The target was a YsxB-like protein, and its site combined a helical face with neighboring strands and loops. The binder was a nanobody of 113 residues.

Target sequence: MIDITVRKDRLTVSGHAGYAASGEDIICAAVTALSITLFKSLTDLTEDKIEYDVQPGWVDVKYRDLSEKAKALVDSFFIGICLVADEFPGYIRIL

Starting nanobody: DVQLQASGGGSVQAGGSLRLSCVASQNLDDDIIMGWYRQVPGSQRERVALIRSTVPVYAGSVEGRFTISRDNAKNSIYLQMNNLKPEDSAVYYCRADADREYWGQGTQVTVSS

The two are predicted to dock like this:
């Protein structure tokens, strides 16, 4: 199970889908791609200050007073996570 | 602390419509995810519809039939439920994700065939 939070000042991704073996888990791959794209986009496309921590099975992004561009990037991440969650019921929780 | 009050539940025949309302006790930033979950006895709560700013996302089982909307001036979200089915019967809970998650009391929806 992957647990996702999107709060006012913080975004977290934790856990593993358990859909398939490591290296073959398409749900984990999709969530990782969305998470990495969010971090690179925030860093490369905005001037927002982002605190970012990545551990195995854990992503933690802290931010404050996001610019409009950064808000759109977080919205894009939220849309992507919900689409994956709907395609694979029971593997992703949005908390 | 944020308090959420859900209302608008009731009994309706299959194919009917209901509109749920959820009022927050204070003004919430539109960057806050708000939405609706539902629960039948003996099951976990399941996501129905979420909205962040003006961007809605729906569970596949309700897409095309339910519409979530937000009125920031009234600190409210709404769920318009059309073409209701017996399997939509549940307690519907409003949720807001501010500094932590907040839940409303729930409102019962009963759809008879």
């Amino acid at each position: 199970m992957i647990d996702i939070t999107v709060r006012k000042d913080r975004l977290t991704v934790s856990g593993h889908a358990g859909y398939a073996a490591s290296g073959e888990d398409i749900i984990c791959a999709a969530v990782t791609a969305l998470s990495i794209t969010l971090f690179k986009s925030l860093t490369d496309l905005t001037e927002d200050k982002i605190e970012y921590d990545v551990q195995p099975g854990w992503v933690d992004v802290k931010y404050r007073d996001l610019s409009e561009k950064a808000k759109a990037l977080v919205d894009s991440f939220f849309i992507g996570i919900c689409l994956v969650a709907d395609e694979f019921p029971g593997y992703i929780r949005i908390l | 602390d944020v308090q959420l009050q859900a209302s608008g539940g009731g009994s309706v025949q299959a194919g009917g419509s209901l509109r749920l309302s959820c009022v927050a006790s204070q003004n919430l930033d539109d960057d806050i995810i708000m939405g609706w979950y539902r629960q039948v006895p003996g099951s976990q709560r399941e996501r129905v519809a979420l909205i962040r700013s003006t961007v809605p996302v729906y569970a596949g089982s309700v897409e095309g039939r339910f519409t979530i909307s937000r009125d920031n001036a009234k600190n409210s979200i709404y769920l318009q439920m059309n073409n209701l089915k017996p399997e939509d019967s549940a307690v519907y809970y409003c949720r807001a994700d501010a500094d932590r998650e907040y839940w409303g009391q729930g409102t019962q929806v009963t759809v008879s065939s």

Numbering runs sequentially along each chain, without an antibody scheme. At the outset, the nanobody's CDR2 loop covered the target's hydrophobic V74, F78, I79 and C82, CDR1 reached target V6, K71 and F78, and CDR3 met target R7 and L95. All structures and binding outcomes here were computed, not measured. Each variant was built on the best design so far, called the reference.

The first variant combined I33M, R52P and A98D. Binder I33 had rested on target V6 and F78, R52 had touched target V74 and F78 and paired with D75, and A98 had grazed target R7 and K8. Predicted binding went up, and the variant became the reference. M33 kept the same partners, while D98 gained a salt bridge and a backbone hydrogen bond with target K8. P52 retained only target F78 and some nearby packing was lost, but binder S53 and T54 gained backbone hydrogen bonds to target D75. Proline may have reshaped CDR2 favorably, although no mutation was tested separately.

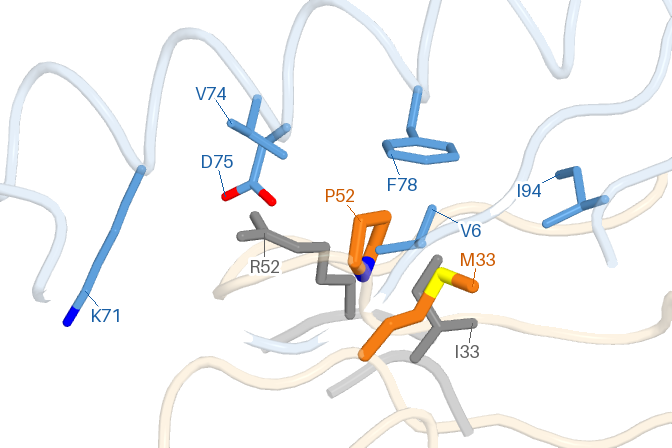
R52P and I33M near target V6, V74, D75 and F78, with old side chains gray, new ones orange and target residues blue. The close-ups each come from a single predicted structure, whose polar contacts are dashed; the text goes by what most predictions agree on, which may be fewer bonds.

Next came P52I, V57W and A59Y. Binder P52 had lain against target F78, V57 against target I79 and C82, and A59 just within reach of target D86. Modelled binding strength was far lower than for the reference, which was retained. No reliable pose emerged, so crowding of the helix by larger side chains remained a conjecture.

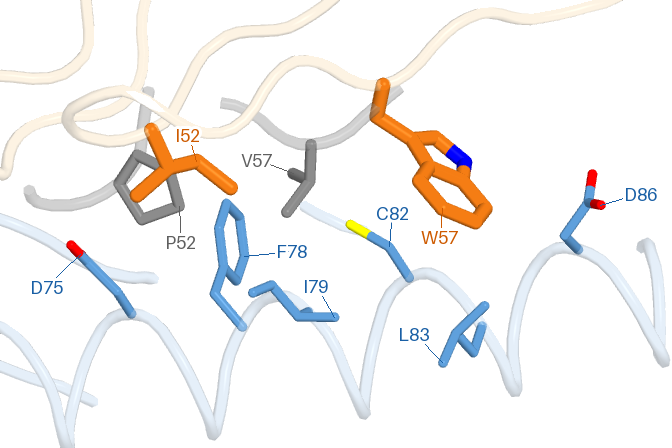
V57W and P52I beside target F78, I79 and C82.

R95E, D97S and R100N altered CDR3. Binder R95 had packed against target L95 and hydrogen-bonded to its backbone, D97 had engaged target V6, R7 and K8, and R100 had brushed target R7. Swapping these in gave a much weaker predicted binder, and none was kept. The nanobody could not be placed with confidence, perhaps because its hold on the strands was disrupted.

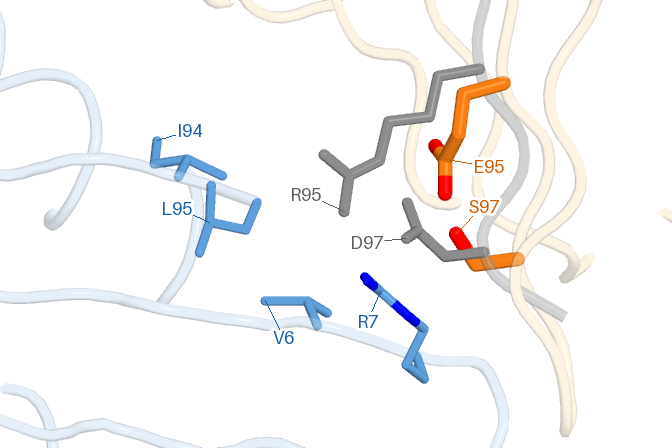
D97S and R95E with target V6, R7, I94 and L95.

D97E lengthened a binder residue that had touched target V6, formed a salt bridge with R7 and shared a backbone hydrogen bond with K8. Computed affinity decreased, and the reference stood. E97 preserved the packing and salt bridge but lost the backbone bond. Since the charge was unchanged, the extra methylene group probably fitted less well.

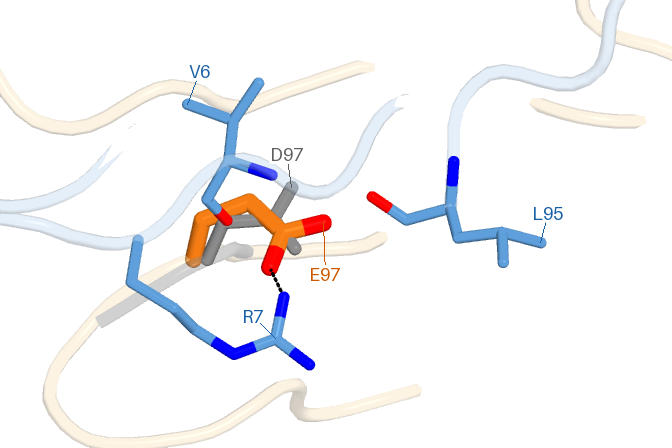
D97E beside target V6, R7 and L95.

D97E was then combined with D31S and S53G. Binder D31 and S53 had both leaned on target K71, and the S53 backbone had bonded to target D75. Predicted binding went down sharply, and the variant was dropped. There was no dependable pose to interpret, but trimming both neighbors of target K71 may have compounded the cost of D97E.

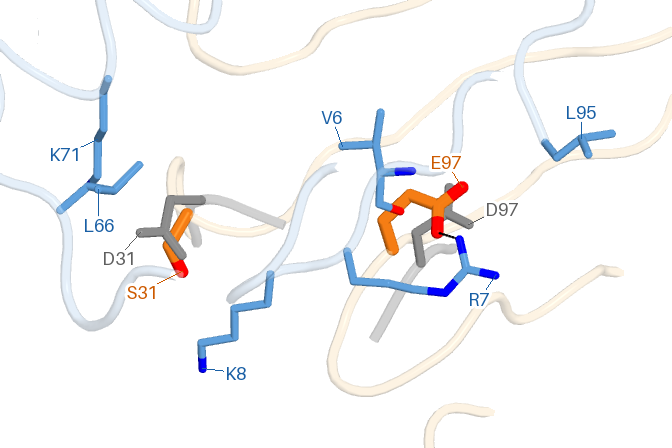
D97E and D31S with target V6, R7, K8 and K71.

Another variant carried T54G, Y58S and D97S. Binder T54 had hydrogen-bonded to target D75 through backbone and side chain, Y58 had skimmed target D86, and D97 had engaged target V6 through K8. Binding strength was predicted to be lower, leaving the reference in place. G54 made no stable contact, S58 stayed peripheral, and S97 hydrogen-bonded to target V6 and R7. Binder S53 and V55 lost their backbone bonds to target D75, though S53 gained a side-chain bond to it. Glycine may have loosened CDR2, but its effect was not isolated.

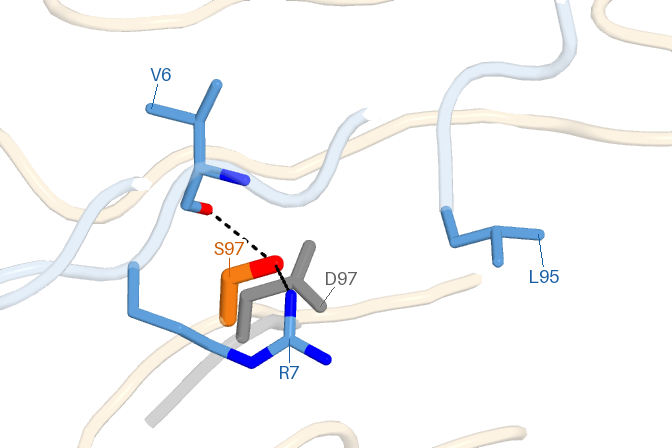
D97S near target V6, R7 and L95.

R95E alone reversed the charge of the binder residue that had held target L95 while lying near the positive target R7. The swap left a weaker binder in the model and was discarded. E95 found no lasting partner, and binder E101 lost its salt bridge with target R7. Removing an apparent repulsion probably did not repay the lost contacts and the addition of another acid to an acidic loop.

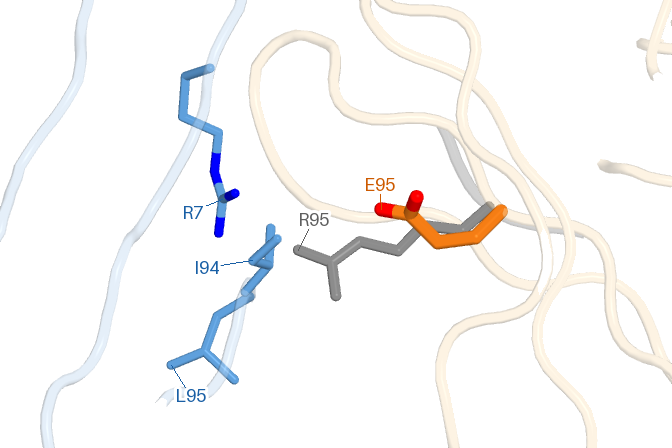
R95E with target R7, I94 and L95.

S53Y enlarged a binder serine that had touched target K71 and bonded through its backbone to target D75. Predicted affinity increased, making this the reference. Y53 kept the backbone bond and packed against target L66, K71 and V74. Covering this largely nonpolar patch with a ring apparently outweighed the loss of binder D31's packing on target K71 and binder Y37's bond to target I94.

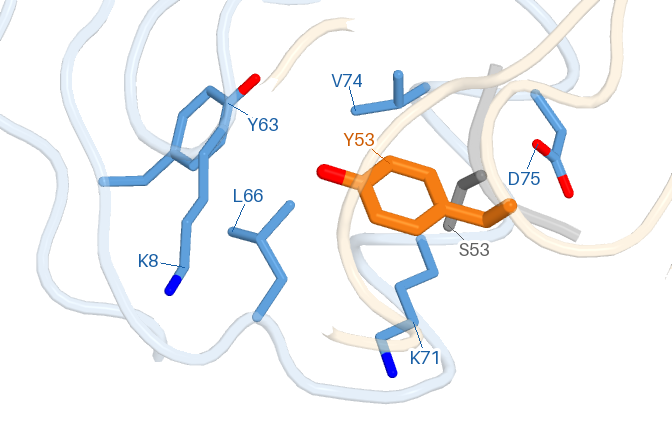
S53Y among target L66, K71, V74 and D75.

T54D, V57L and R95S followed. Binder T54 had bonded to target D75, V57 had covered target I79 and C82, and R95 had held target L95. Computed binding stayed about level, so the reference was unchanged. L57 additionally reached target F78, S95 lost steady contact, and D54 kept the backbone bond while lying near the like-charged target E68 and D75. Gains and losses may have cancelled.

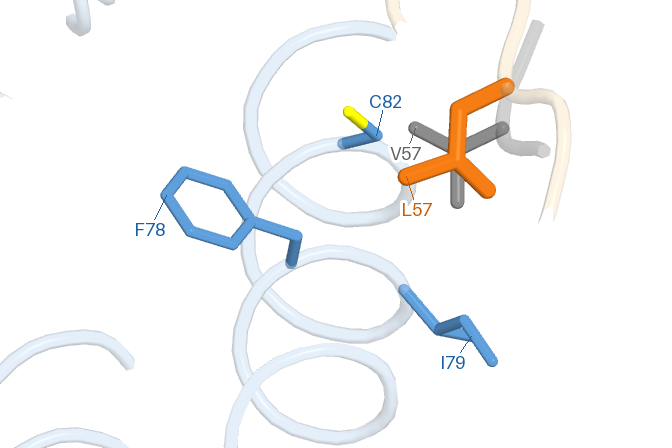
V57L against target F78, I79 and C82.

T54D was also tried with D97N and E101P. Binder T54 had bonded to target D75, D97 and E101 had both formed salt bridges with target R7, and D97 had bonded to the target K8 backbone. Modelled binding strength was higher than for the reference, and all three were carried forward. Those CDR3 interactions gave way to packing, N97 on target V6 and P101 on target R7, and binder Y37 regained its bond to target I94. D54 again lay near target acids. Fit may have mattered more than charge pairing, since asparagine preserves aspartate's length, but credit could not be assigned.

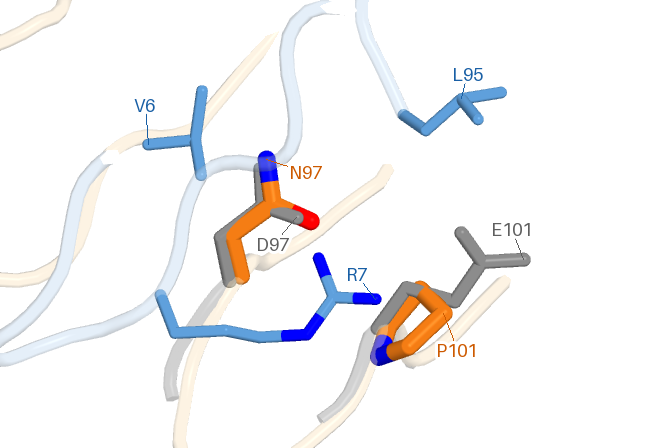
D97N and E101P beside target V6, R7 and L95.

Y53W replaced the binder ring that had rested on target L66, K71 and V74. Swapping in tryptophan gave a far weaker predicted binder, so tyrosine stayed. W53 kept those partners and added packing on target Y63 and D75, but binder M33 lost target F78. The larger ring may have been awkward to accommodate, though the contacts did not explain so large a drop.

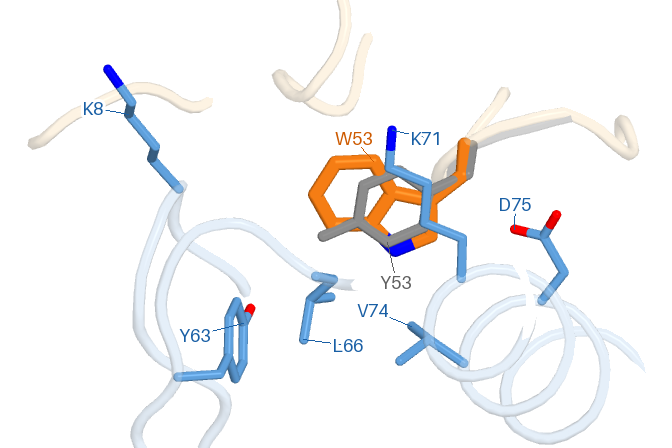
Y53W among target Y63, L66, K71, V74 and D75.

A related variant joined Y53W to V55S and A59L. Binder Y53 had occupied the same patch, V55 had packed against and bonded to target D75, and A59 had scarcely met target D86. Computed affinity decreased steeply, and the reference held. W53 additionally reached target V6 and Y63, while S55 and L59 kept their predecessors' contacts. Binder M33 retained target F78 this time, which pointed to tryptophan itself as the likelier shared problem.

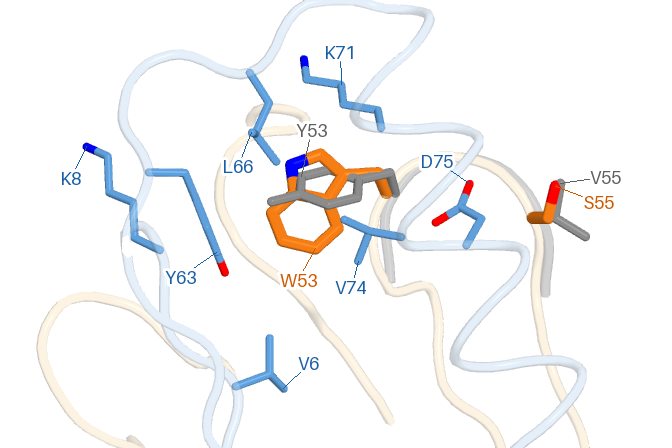
Y53W and V55S with target V6, Y63, L66, K71, V74 and D75.

Y58S was next tested alone, removing a binder ring that had only brushed target D86. Predicted binding went up, and this variant became the reference. S58 was just as marginal, so the contacts offered no explanation. Its companions had possibly masked a benefit in the earlier combination.

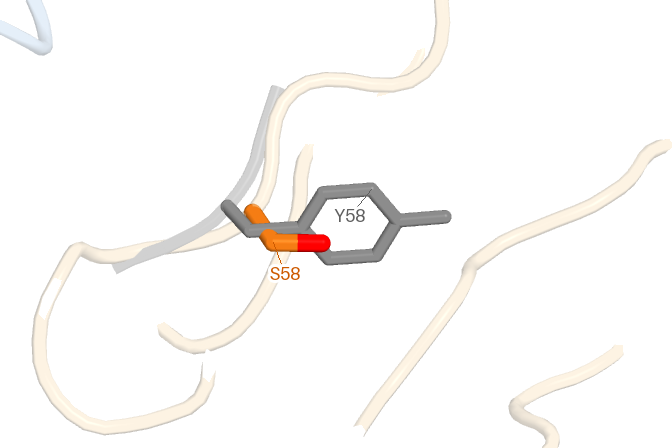
Y58S, with no target residue close enough to draw.

D31T, D99E and R100D were made together. Binder D31 had formed a salt bridge with target K71 while lying near target D65, and D99 and R100 had grazed target R7. Expected binding strength was lower than for the reference, and the mutations were set aside. T31 had no persistent contact, while E99 and D100 stayed at the fringe. Losing the salt bridge, or making CDR3 more negative, may have outweighed new packing by binder I32 on target V6 and R7.

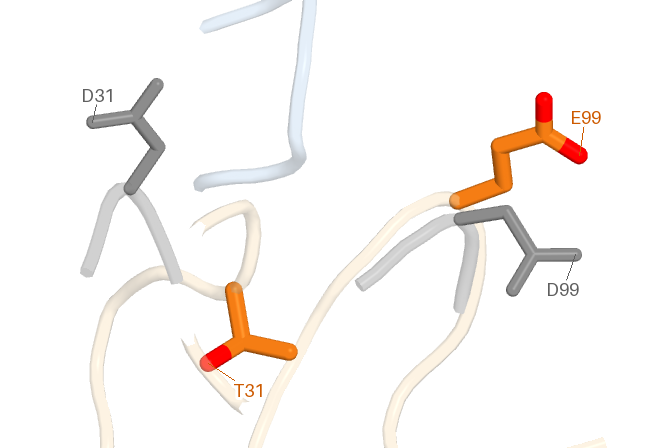
D31T and D99E, with the old binder laid onto the new pose and no target residue close enough to draw.

D99E by itself lengthened a binder residue that had hardly reached target R7. The swap left an about equally good binder in the model and was not adopted. E99 remained peripheral, suggesting that its companions accounted for the preceding loss.

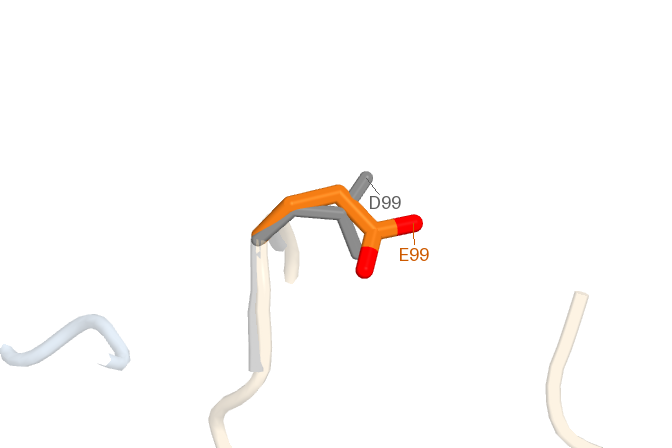
D99E, with no target residue near enough to show.

I32V shortened a binder side chain that had no consistent target contact. Predicted affinity was roughly maintained, and the reference was kept. V32 also stayed clear of the target, which probably explained the tolerance, although binder Y53 picked up packing on target D75.

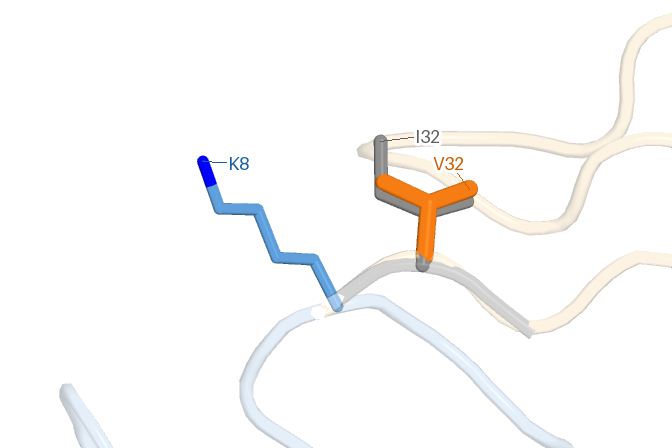
I32V shown with target K8.

The best design overall was therefore the Y58S variant, which also carried I33M, R52P, S53Y, T54D, D97N, A98D and E101P. It was predicted to bind far better than the starting nanobody, with a confidently modelled interface.

Final nanobody: DVQLQASGGGSVQAGGSLRLSCVASQNLDDDIMMGWYRQVPGSQRERVALIPYDVPVSAGSVEGRFTISRDNAKNSIYLQMNNLKPEDSAVYYCRANDDRPYWGQGTQVTVSS

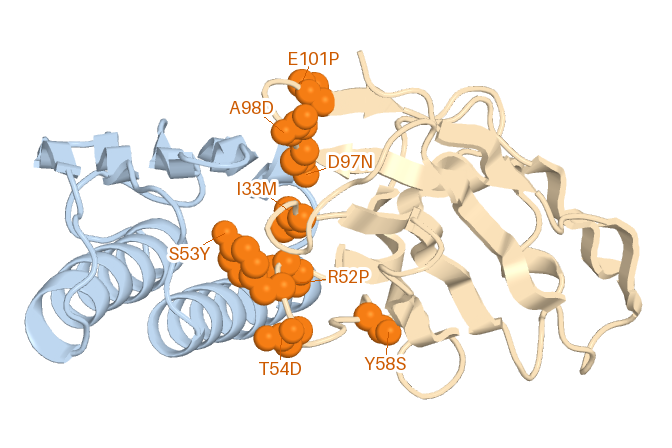
The final complex, with the target pale blue, the binder pale orange and side chains that differ from the start as orange spheres.

The predictions favored nonpolar cover for the target's helical face: binder M33 and P52 on target F78, V55 and V57 on target I79, and Y53 on target L66, K71 and V74. Binder residues 53 to 55 offered backbone hydrogen bonds to target D75. Complementary charges lined the edges, with acidic CDR1 residues meeting target K8 and K71, and binder R47 meeting target D86. Along the strands, the favored design bonded binder Y37 and R95 to the target's C-terminal backbone and D98 to the target K8 backbone, while compact N97 and P101 packed on target V6 and R7. Serine was preferred to tyrosine at binder position 58, for no evident reason.

The predictions disfavored tryptophan at binder position 53 and glutamate at 95 or 97. On the weaker evidence of combined mutations, they also discouraged glycine at 53 or 54, added bulk across 52, 57 and 59, and removal of the acid at 31. Neither extra contacts nor better-matched charges were enough to ensure stronger predicted binding.